Biochemist: The target is an AsnC/Lrp ligand binding domain-containing transcription regulator from Bacillales.

Target sequence: MYNLQAMDESGTIEGYTVKINRAKAGYKLLAFVLVVIDRTEQIPAFRAFVSDCAEVLECHHLAGEYDYLLKVLVEDTGELEKFLSHTLKSVPGVIRSNTMISLSSLKEKWNR

Starting nanobody, numbered sequentially along the chain: QVQLQESGGGLVQPGGSLRLSCAASGRIFGIASMSWFRQAPGKEREFVAVAFWFGGRTFYADSVQGRFTVSRDDAKNTVYLQMNSLKPEDTAVYYCAIRQLLGSDSAYEYWGQGTQVTVSA

Predicted starting complex, target first:
């Protein structure tokens, strides 16, 4: 049996939110951007940028060829180009990125 | 191609202030951001602050938020780090770095030689 009050008081629940239909809210382009950072010392600058960047919904540290995966939500392809060409490329240490545009989202679940 | 000269370091008492400067010369067009990093003895170099040319946005490491301010003077091609309420843990060599975008995939980073900041009672 779930006890929401106990989970909230213990910190098991980290917050409350709502799920919004992105297209009806005007954000019609979802993209996933893989990023490589050149030097370990530049990672904090990247994390600070990501933390304050409204276009970035998620940032995951990866094992493997790329260092980070960004989930990016913008209004259209023009805003995506601006994000990739100006914003992301300006971040210290970013040496490579690879962008995949989501055509549709078939399953998104925050909790098991 | 871009040369950086840092200045303004020195010895200061706790609670004091210093203003670091980083002057850029050479091929100074296409600058996208300028950053400050620092390295204390026996520690890894760590991020301090960054100023982006787009949107005038700035970001700071948690340890300096509210005490340090990064700014720029485009006419002088100079970026400043105003350091207030200095603490002994701010003692380090401070480095300036510039990120320059030239062409579609050309991103270059240039580093200064550093300036020493010492905060001691």
């Amino acid at each position: 049996m779930y006890n929401l009050q106990a989970m909230d008081e213990s910190g098991t629940i980290e917050g409350y939110t709502v799920k919004i239909n992105r297209a009806k809210a005007g954000y019609k382009l979802l993209a996933f951007v893989l990023v490589v950072i050149d030097r370990t010392e530049q990672i904090p600058a990247f994390r600070a940028f990501v933390s304050d960047c409204a276009e970035v919904l998620e940032c995951h540290h990866l094992a493997g060829e790329y260092d980070y995966l960004l989930k990016v939500l913008v209004e259209d392809t023009g805003e995506l180009e601006k994000f990739l060409s100006h914003t992301l490329k300006s971040v210290p240490g970013v040496i490579r990125s690879n962008t995949m545009i989501s055509l549709s989202s078939l399953k998104e679940k925050w909790n098991r | 191609q871009v040369q950086l000269q840092e200045s303004g370091g020195g010895l200061v008492q706790p609670g004091g202030s210093l203003r670091l400067s980083c002057a850029a010369s050479g091929r100074i067009f296409g600058i996208a951001s300028m950053s400050w990093f620092r390295q204390a003895p026996g520690k890894e170099r760590e991020f301090v602050a960054v100023a982006f040319w787009f949107g005038g946005r700035t970001f700071y490491a948690d340890s300096v938020q509210g005490r340090f301010t990064v700014s720029r003077d485009d006419a002088k091609n100079t970026v400043y780090l105003q350091m207030n309420s200095l603490k002994p843990e701010d003692t380090a060599v401070y480095y300036c770095a510039i990120r320059q975008l030239l062409g579609s995939d050309s991103a270059y980073e240039y580093w200064g030689q550093g300036t020493q900041v010492t905060v001691s009672a």

Structural biologist: Every structure and outcome here comes from a predictive model, with no binding measurements behind it.

Biochemist: Is F52Q+R99L+L101E bad news for the nanobody's binding?

Structural biologist: Yes, it's predicted to be bad news. In the template, our best design so far, CDR2's F52 rests against target F49, S90, V91 and P92. In CDR3, R99 hydrogen-bonds to the backbone of target K89, V91 and V94, while L101 leans on K89. The variant cannot be placed reliably, perhaps because it loses both hydrophobic contact and hydrogen-bond donors.

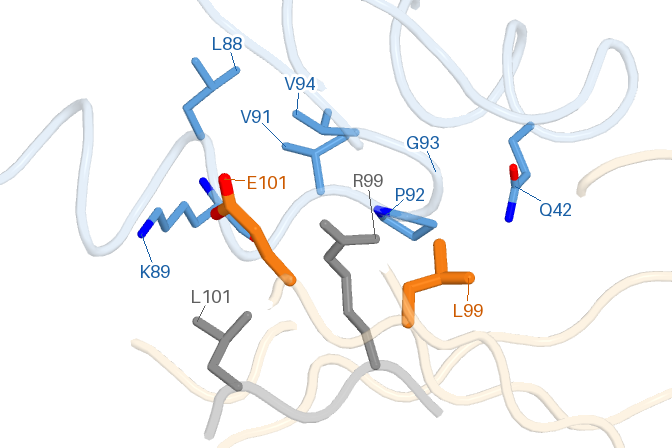
R99L and L101E, laid onto the earlier pose near target K89, V91 and V94, with old side chains gray, new ones orange and target residues blue. Dashes in these pictures mark polar contacts in a single prediction; the text follows the consensus of the predictions, so the two can differ.

Biochemist: Does A32V+R99Y+E109I leave affinity intact?

Structural biologist: No, predicted affinity drops. The template's A32, in CDR1, touches target S90, and its E109, in CDR3, hydrogen-bonds to target Q42 and the G93 backbone. The new pose is uncertain. Isoleucine cannot form those bonds, and tyrosine is unlikely to bridge several backbone carbonyls as arginine can.

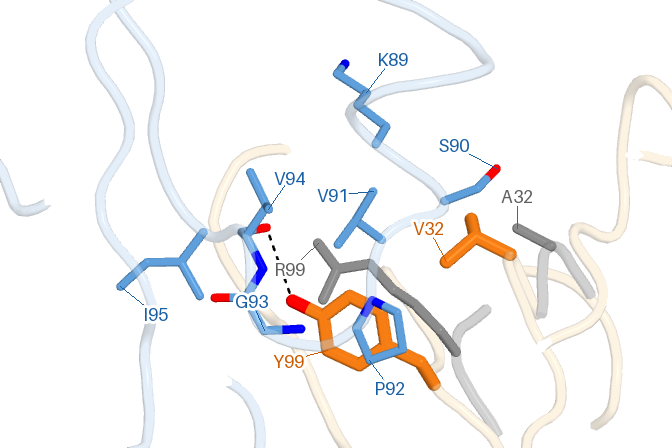
R99Y and A32V near target K89, S90, V91 and V94.

Biochemist: Comment on whether S35L+F52W+S104T favours or disfavours binding.

Structural biologist: It disfavours binding in the model, and no dependable pose emerges. The template's S35, in CDR1, only grazes target P92, and S104, in CDR3, bonds to target K89 through its own backbone. All the replacements are larger, so crowding is plausible.

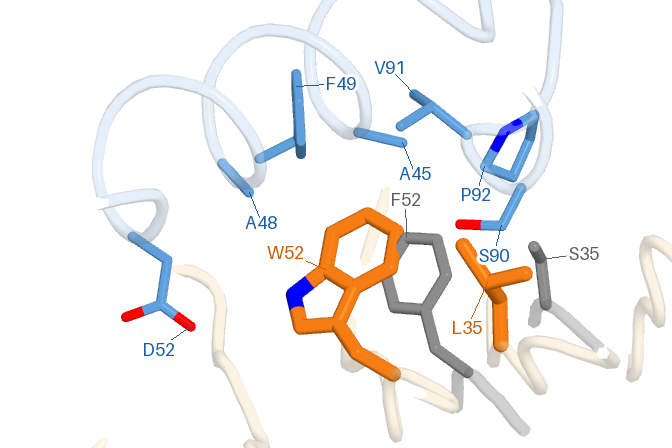
F52W and S35L near target F49, V91 and P92.

Biochemist: Predict the consequence of A32Y+S104W for target engagement.

Structural biologist: Probably weaker engagement. Small binder residues beside target S90 and K89 become large aromatics, and the model loses track of where the nanobody sits. Either ring might keep the loops from approaching closely.

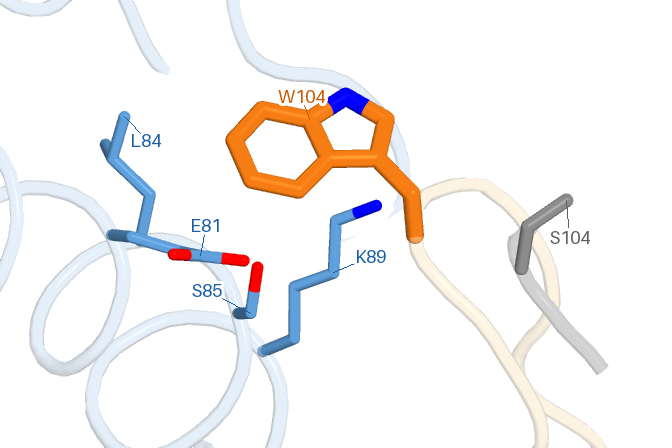
S104W near target E81, L84, S85 and K89.

Biochemist: Would I28T+E109D be bad news?

Structural biologist: No, the prediction is good news, and this becomes the template. Binder position 28, in CDR1, has no lasting target contact before or after. D109 keeps the negative charge and the hydrogen bond to target Q42, but lets go of target P92 and G93. These contacts don't explain the gain.

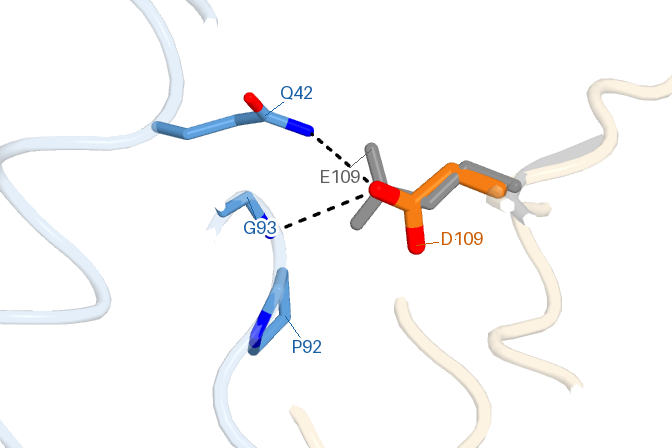
E109D near target Q42, P92 and G93.

Biochemist: Is affinity intact after S35L+D109T?

Structural biologist: No, computed affinity drops sharply, with no trustworthy pose. Threonine removes the carboxylate that bonds to target Q42, and leucine again adds bulk near target P92. Either could be responsible.

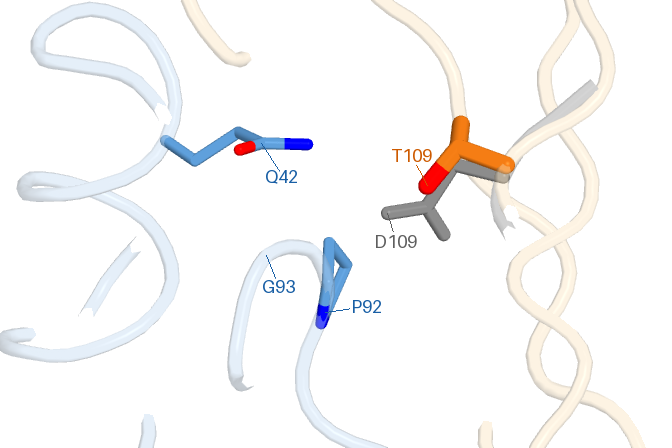
D109T, laid onto the earlier pose near target Q42, P92 and G93.

Biochemist: Does S35P+R99G+L101F favour or disfavour binding?

Structural biologist: It is predicted to disfavour binding strongly, and the placement is unresolved. Glycine deletes the side chain that grips the target backbone from K89 to V94. Proline may distort the binder's strand at position 35, while phenylalanine puts a rigid ring where leucine meets target K89.

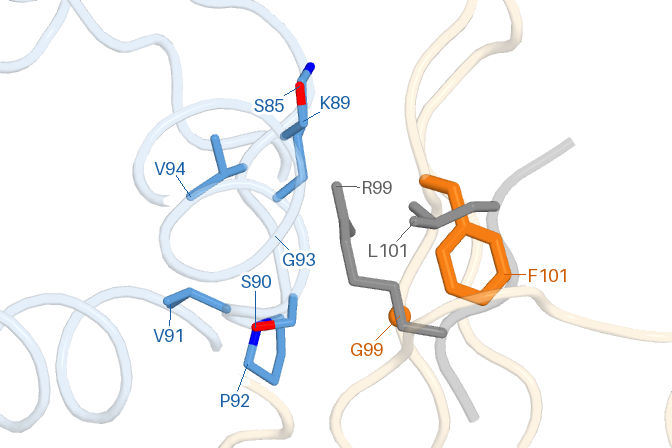
R99G and L101F near target K89, V91 and V94.

Biochemist: What should S33A+F52W+R99S do to engagement?

Structural biologist: Probably much weaker engagement, with no settled pose. In CDR1, alanine lacks the hydroxyl of S33, which hydrogen-bonds to the target's S90 backbone. Tryptophan enlarges the ring lying against target F49 and V91, and serine is likely too short to replace R99. This trial cannot separate those effects.

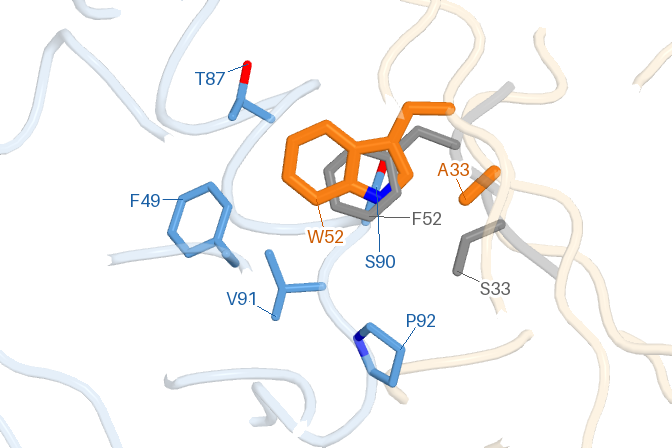
F52W and S33A near target F49, S90, V91 and P92.

Biochemist: Is S35D+D109N bad news for binding?

Structural biologist: Yes, very bad news in the prediction, and the pose is doubtful. Asparagine could in principle still bond to target Q42, but it lacks the charge. Aspartate at binder position 35 brings a charge near nonpolar target P92, where shedding water may be costly.

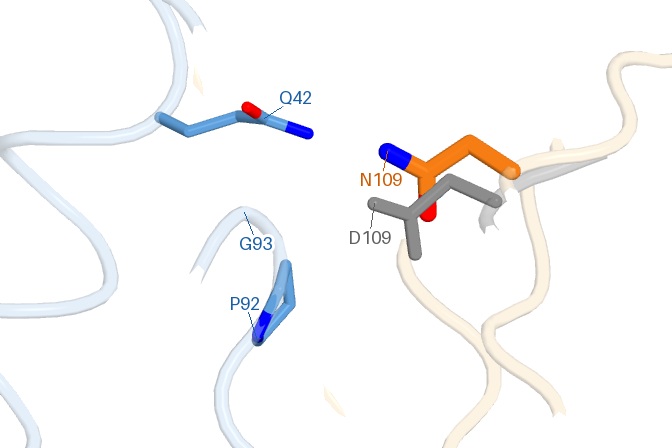
D109N, laid onto the earlier pose near target Q42, P92 and G93.

Biochemist: Does A32V+F54V+G55R leave affinity intact?

Structural biologist: Predicted affinity actually increases greatly, making this the template. Binder V32 retains contact with target S90. In CDR2, V54 keeps the old ring's contact with target H86 and adds S90. G55 has no stable partner, whereas R55 forms a salt bridge with target E55, and binder R57 gains another with target D52.

Binder V50 shifts from target P92 to A45, F52 regains target P92, and D109 loses its bond to target Q42. Pairing with the acidic patch may help, though no mutation is isolated.

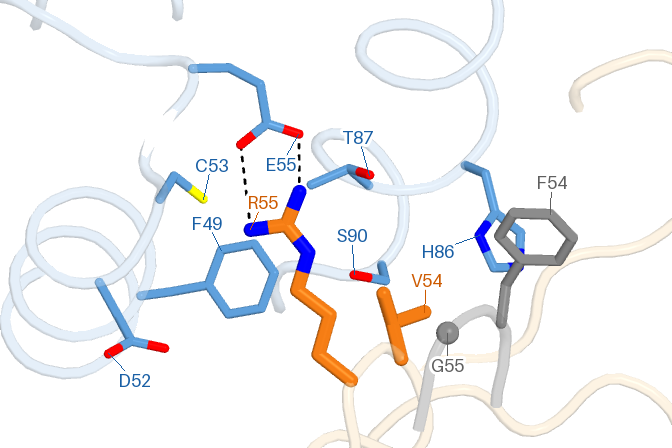
F54V and G55R near target D52, E55, H86 and S90.

Biochemist: Would S35F+R99L+A107M favour binding or disfavour it?

Structural biologist: It strongly disfavours binding in the model, which finds no convincing arrangement. Leucine cannot supply R99's hydrogen bonds to the target backbone. The other mutations add bulk where binder S35 and CDR3's A107 merely brush target P92 and K89, respectively, and light contact need not mean spare room.

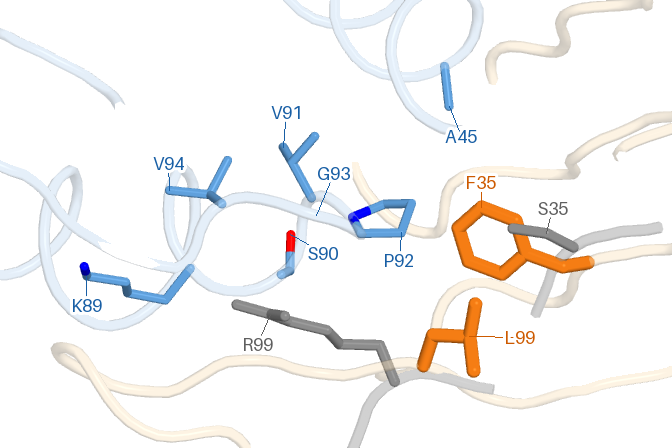
R99L and S35F near target K89, V91, P92 and V94.

Biochemist: Predict the effect of S35G+L101I on engagement.

Structural biologist: Probably far weaker engagement, with an unreliable pose. Glycine may loosen the binder's strand near target P92, and isoleucine branches closer to the backbone than the leucine resting on target K89. The old contacts hardly explain so large a loss.

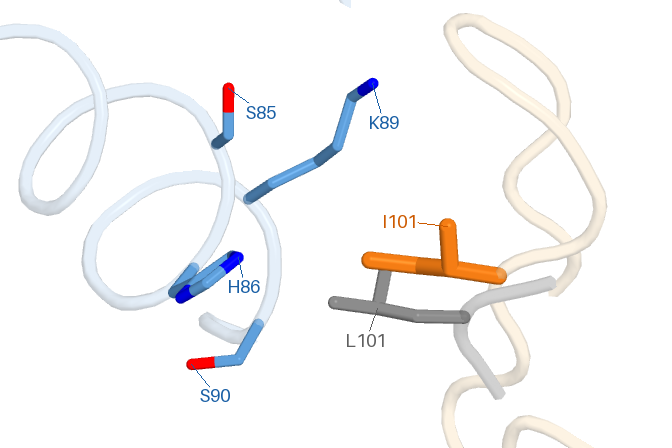
L101I near target S85, H86, K89 and S90.

Biochemist: Is R57H+F59E+R99Y bad news?

Structural biologist: Yes, the model makes it very bad news and cannot position the binder with confidence. In CDR2, R57 pairs with target D52, and F59 covers target A48, F49 and D52. Glutamate replaces that ring with a charge that could repel D52, while the binder also loses the arginine that holds the target backbone.

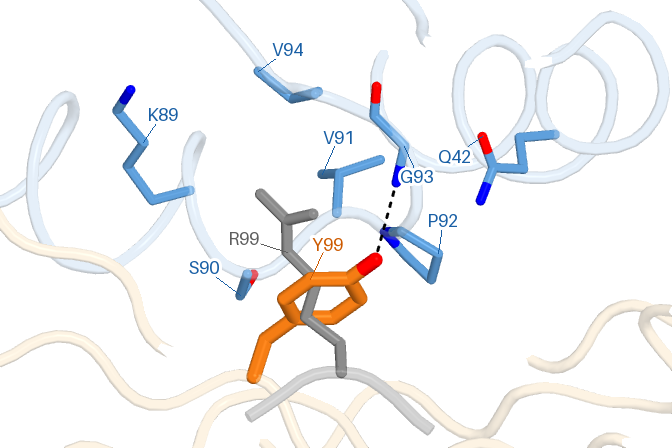
R99Y near target K89, V91 and V94.

Biochemist: Does affinity survive S35Y+L101Q intact?

Structural biologist: No, expected affinity falls steeply, and the pose is undetermined. Tyrosine is far larger than the serine near target P92. Glutamine may be a poorer partner than leucine for the hydrocarbon stem of target K89.

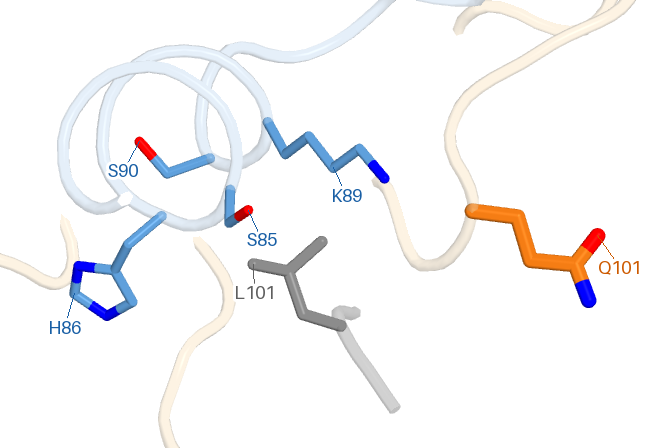
L101Q, laid onto the earlier pose near target S85, H86, K89 and S90.

Biochemist: Comment on whether R57N+D109L favours binding.

Structural biologist: It is computed to disfavour binding heavily, leaving no credible pose. Asparagine cannot keep the salt bridge to target D52, and leucine's side chain cannot replace D109's hydrogen bond, now made to the target's G93 backbone. Their separate costs are unknown.

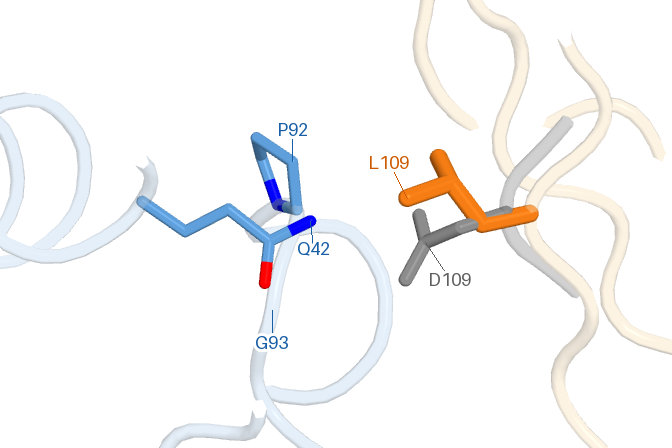
D109L near target Q42, P92 and G93.

Biochemist: What is the consequence of F52L+R55Q+D105Y for engagement?

Structural biologist: Probably much weaker engagement, though here the contacts are readable. Binder L52 keeps target S90 and V91 but loses F49 and P92. Q55 gives up the salt bridge to target E55 and only skims target T87. In CDR3, Y105 loses the salt bridge to target K89 and finds no regular partner. Nearby contacts shift, and D109 releases target G93. Reduced hydrophobic coverage and lost charge pairing plausibly add up.

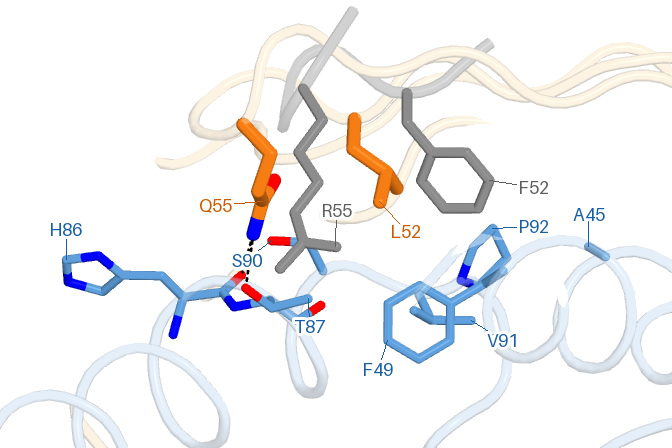
F52L and R55Q near target F49, T87, V91 and P92.

Biochemist: Is G30N+S33A bad news for the nanobody?

Structural biologist: No, it's good news in the prediction, and the template takes both mutations. Binder position 30, in CDR1, makes no consistent target contact either way. A33 stays against target P92 but gives up the hydrogen bond to the S90 backbone, so that bond appears dispensable. Binder F52 also loses target S90, and F59 loses target F49. A methyl may suit the proline, but the contacts offer no clear reason for the gain.

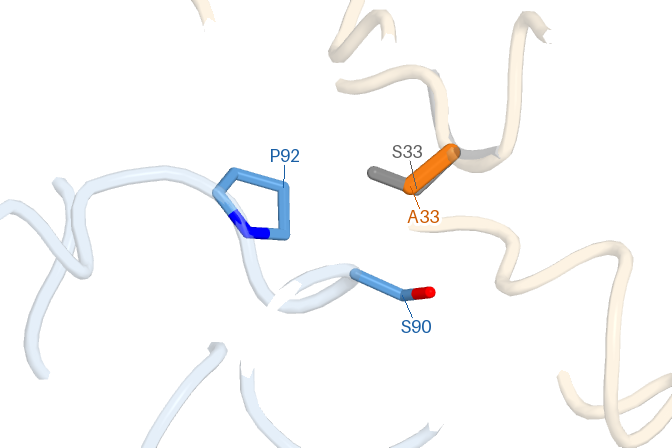
S33A near target S90 and P92.

Biochemist: Does W53E+R57S+S104G leave affinity intact?

Structural biologist: Predicted affinity actually increases, and these mutations are kept. In CDR2, W53 has no persistent contact, whereas E53 hydrogen-bonds to target H86. S57 gives up the salt bridge and scarcely reaches target D52, so that pairing is evidently not essential. Binder position 104 has no sustained contact before or after.

Binder V54 and F59 now meet target F49, and L101 adds target H86, while F37 loses target Q42. The new bond and closer hydrophobic fit may outweigh the losses, but the credit belongs to the combination.

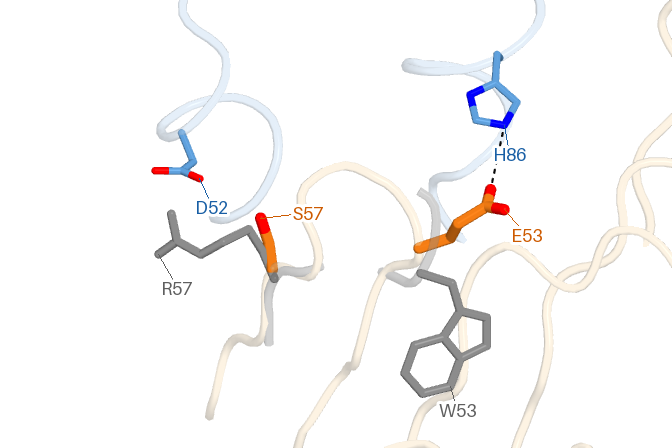
R57S and W53E near target D52 and H86.

Biochemist: Which design is best overall?

Structural biologist: That last template, which has a confidently modelled interface and is predicted to be far better than the start. It carries I28T+G30N+A32V+S33A+W53E+F54V+G55R+R57S+S104G+E109D.

Final sequence: QVQLQESGGGLVQPGGSLRLSCAASGRTFNIVAMSWFRQAPGKEREFVAVAFEVRGSTFYADSVQGRFTVSRDDAKNTVYLQMNSLKPEDTAVYYCAIRQLLGGDSAYDYWGQGTQVTVSA

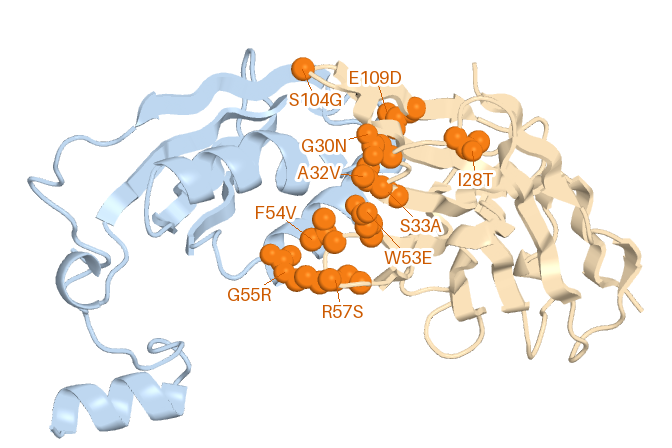
The whole final complex, with the target pale blue, the binder pale orange and side chains that differ from the start as orange spheres.

Biochemist: What does this target want from a binder?

Structural biologist: The predictions favour an arginine at binder position 99, bonding to the backbone of target K89, V91 and V94. Around it they favour hydrophobic cover: aromatic F52 and F59 against target F49, small A33 against target P92, V32 and V54 against target S90 and F49, and L101 along target H86 and K89. Framework F47, with V50, covers the target helix around A45.

Polar partners complete the site, with binder E53 at target H86, D105 at target K89, D109 at target G93 and framework R45 at target E41. Binder R55 arrives with a large predicted gain, although its salt bridge is not among the final design's steady contacts.

The predictions argue against replacing binder S35, F52, R99 or L101, removing the negative charge at 105 or 109, putting an acid at 59, or enlarging 104. Every such change comes alongside other mutations, so these warnings are inferences, best supported by the repeated losses at 35 and 99.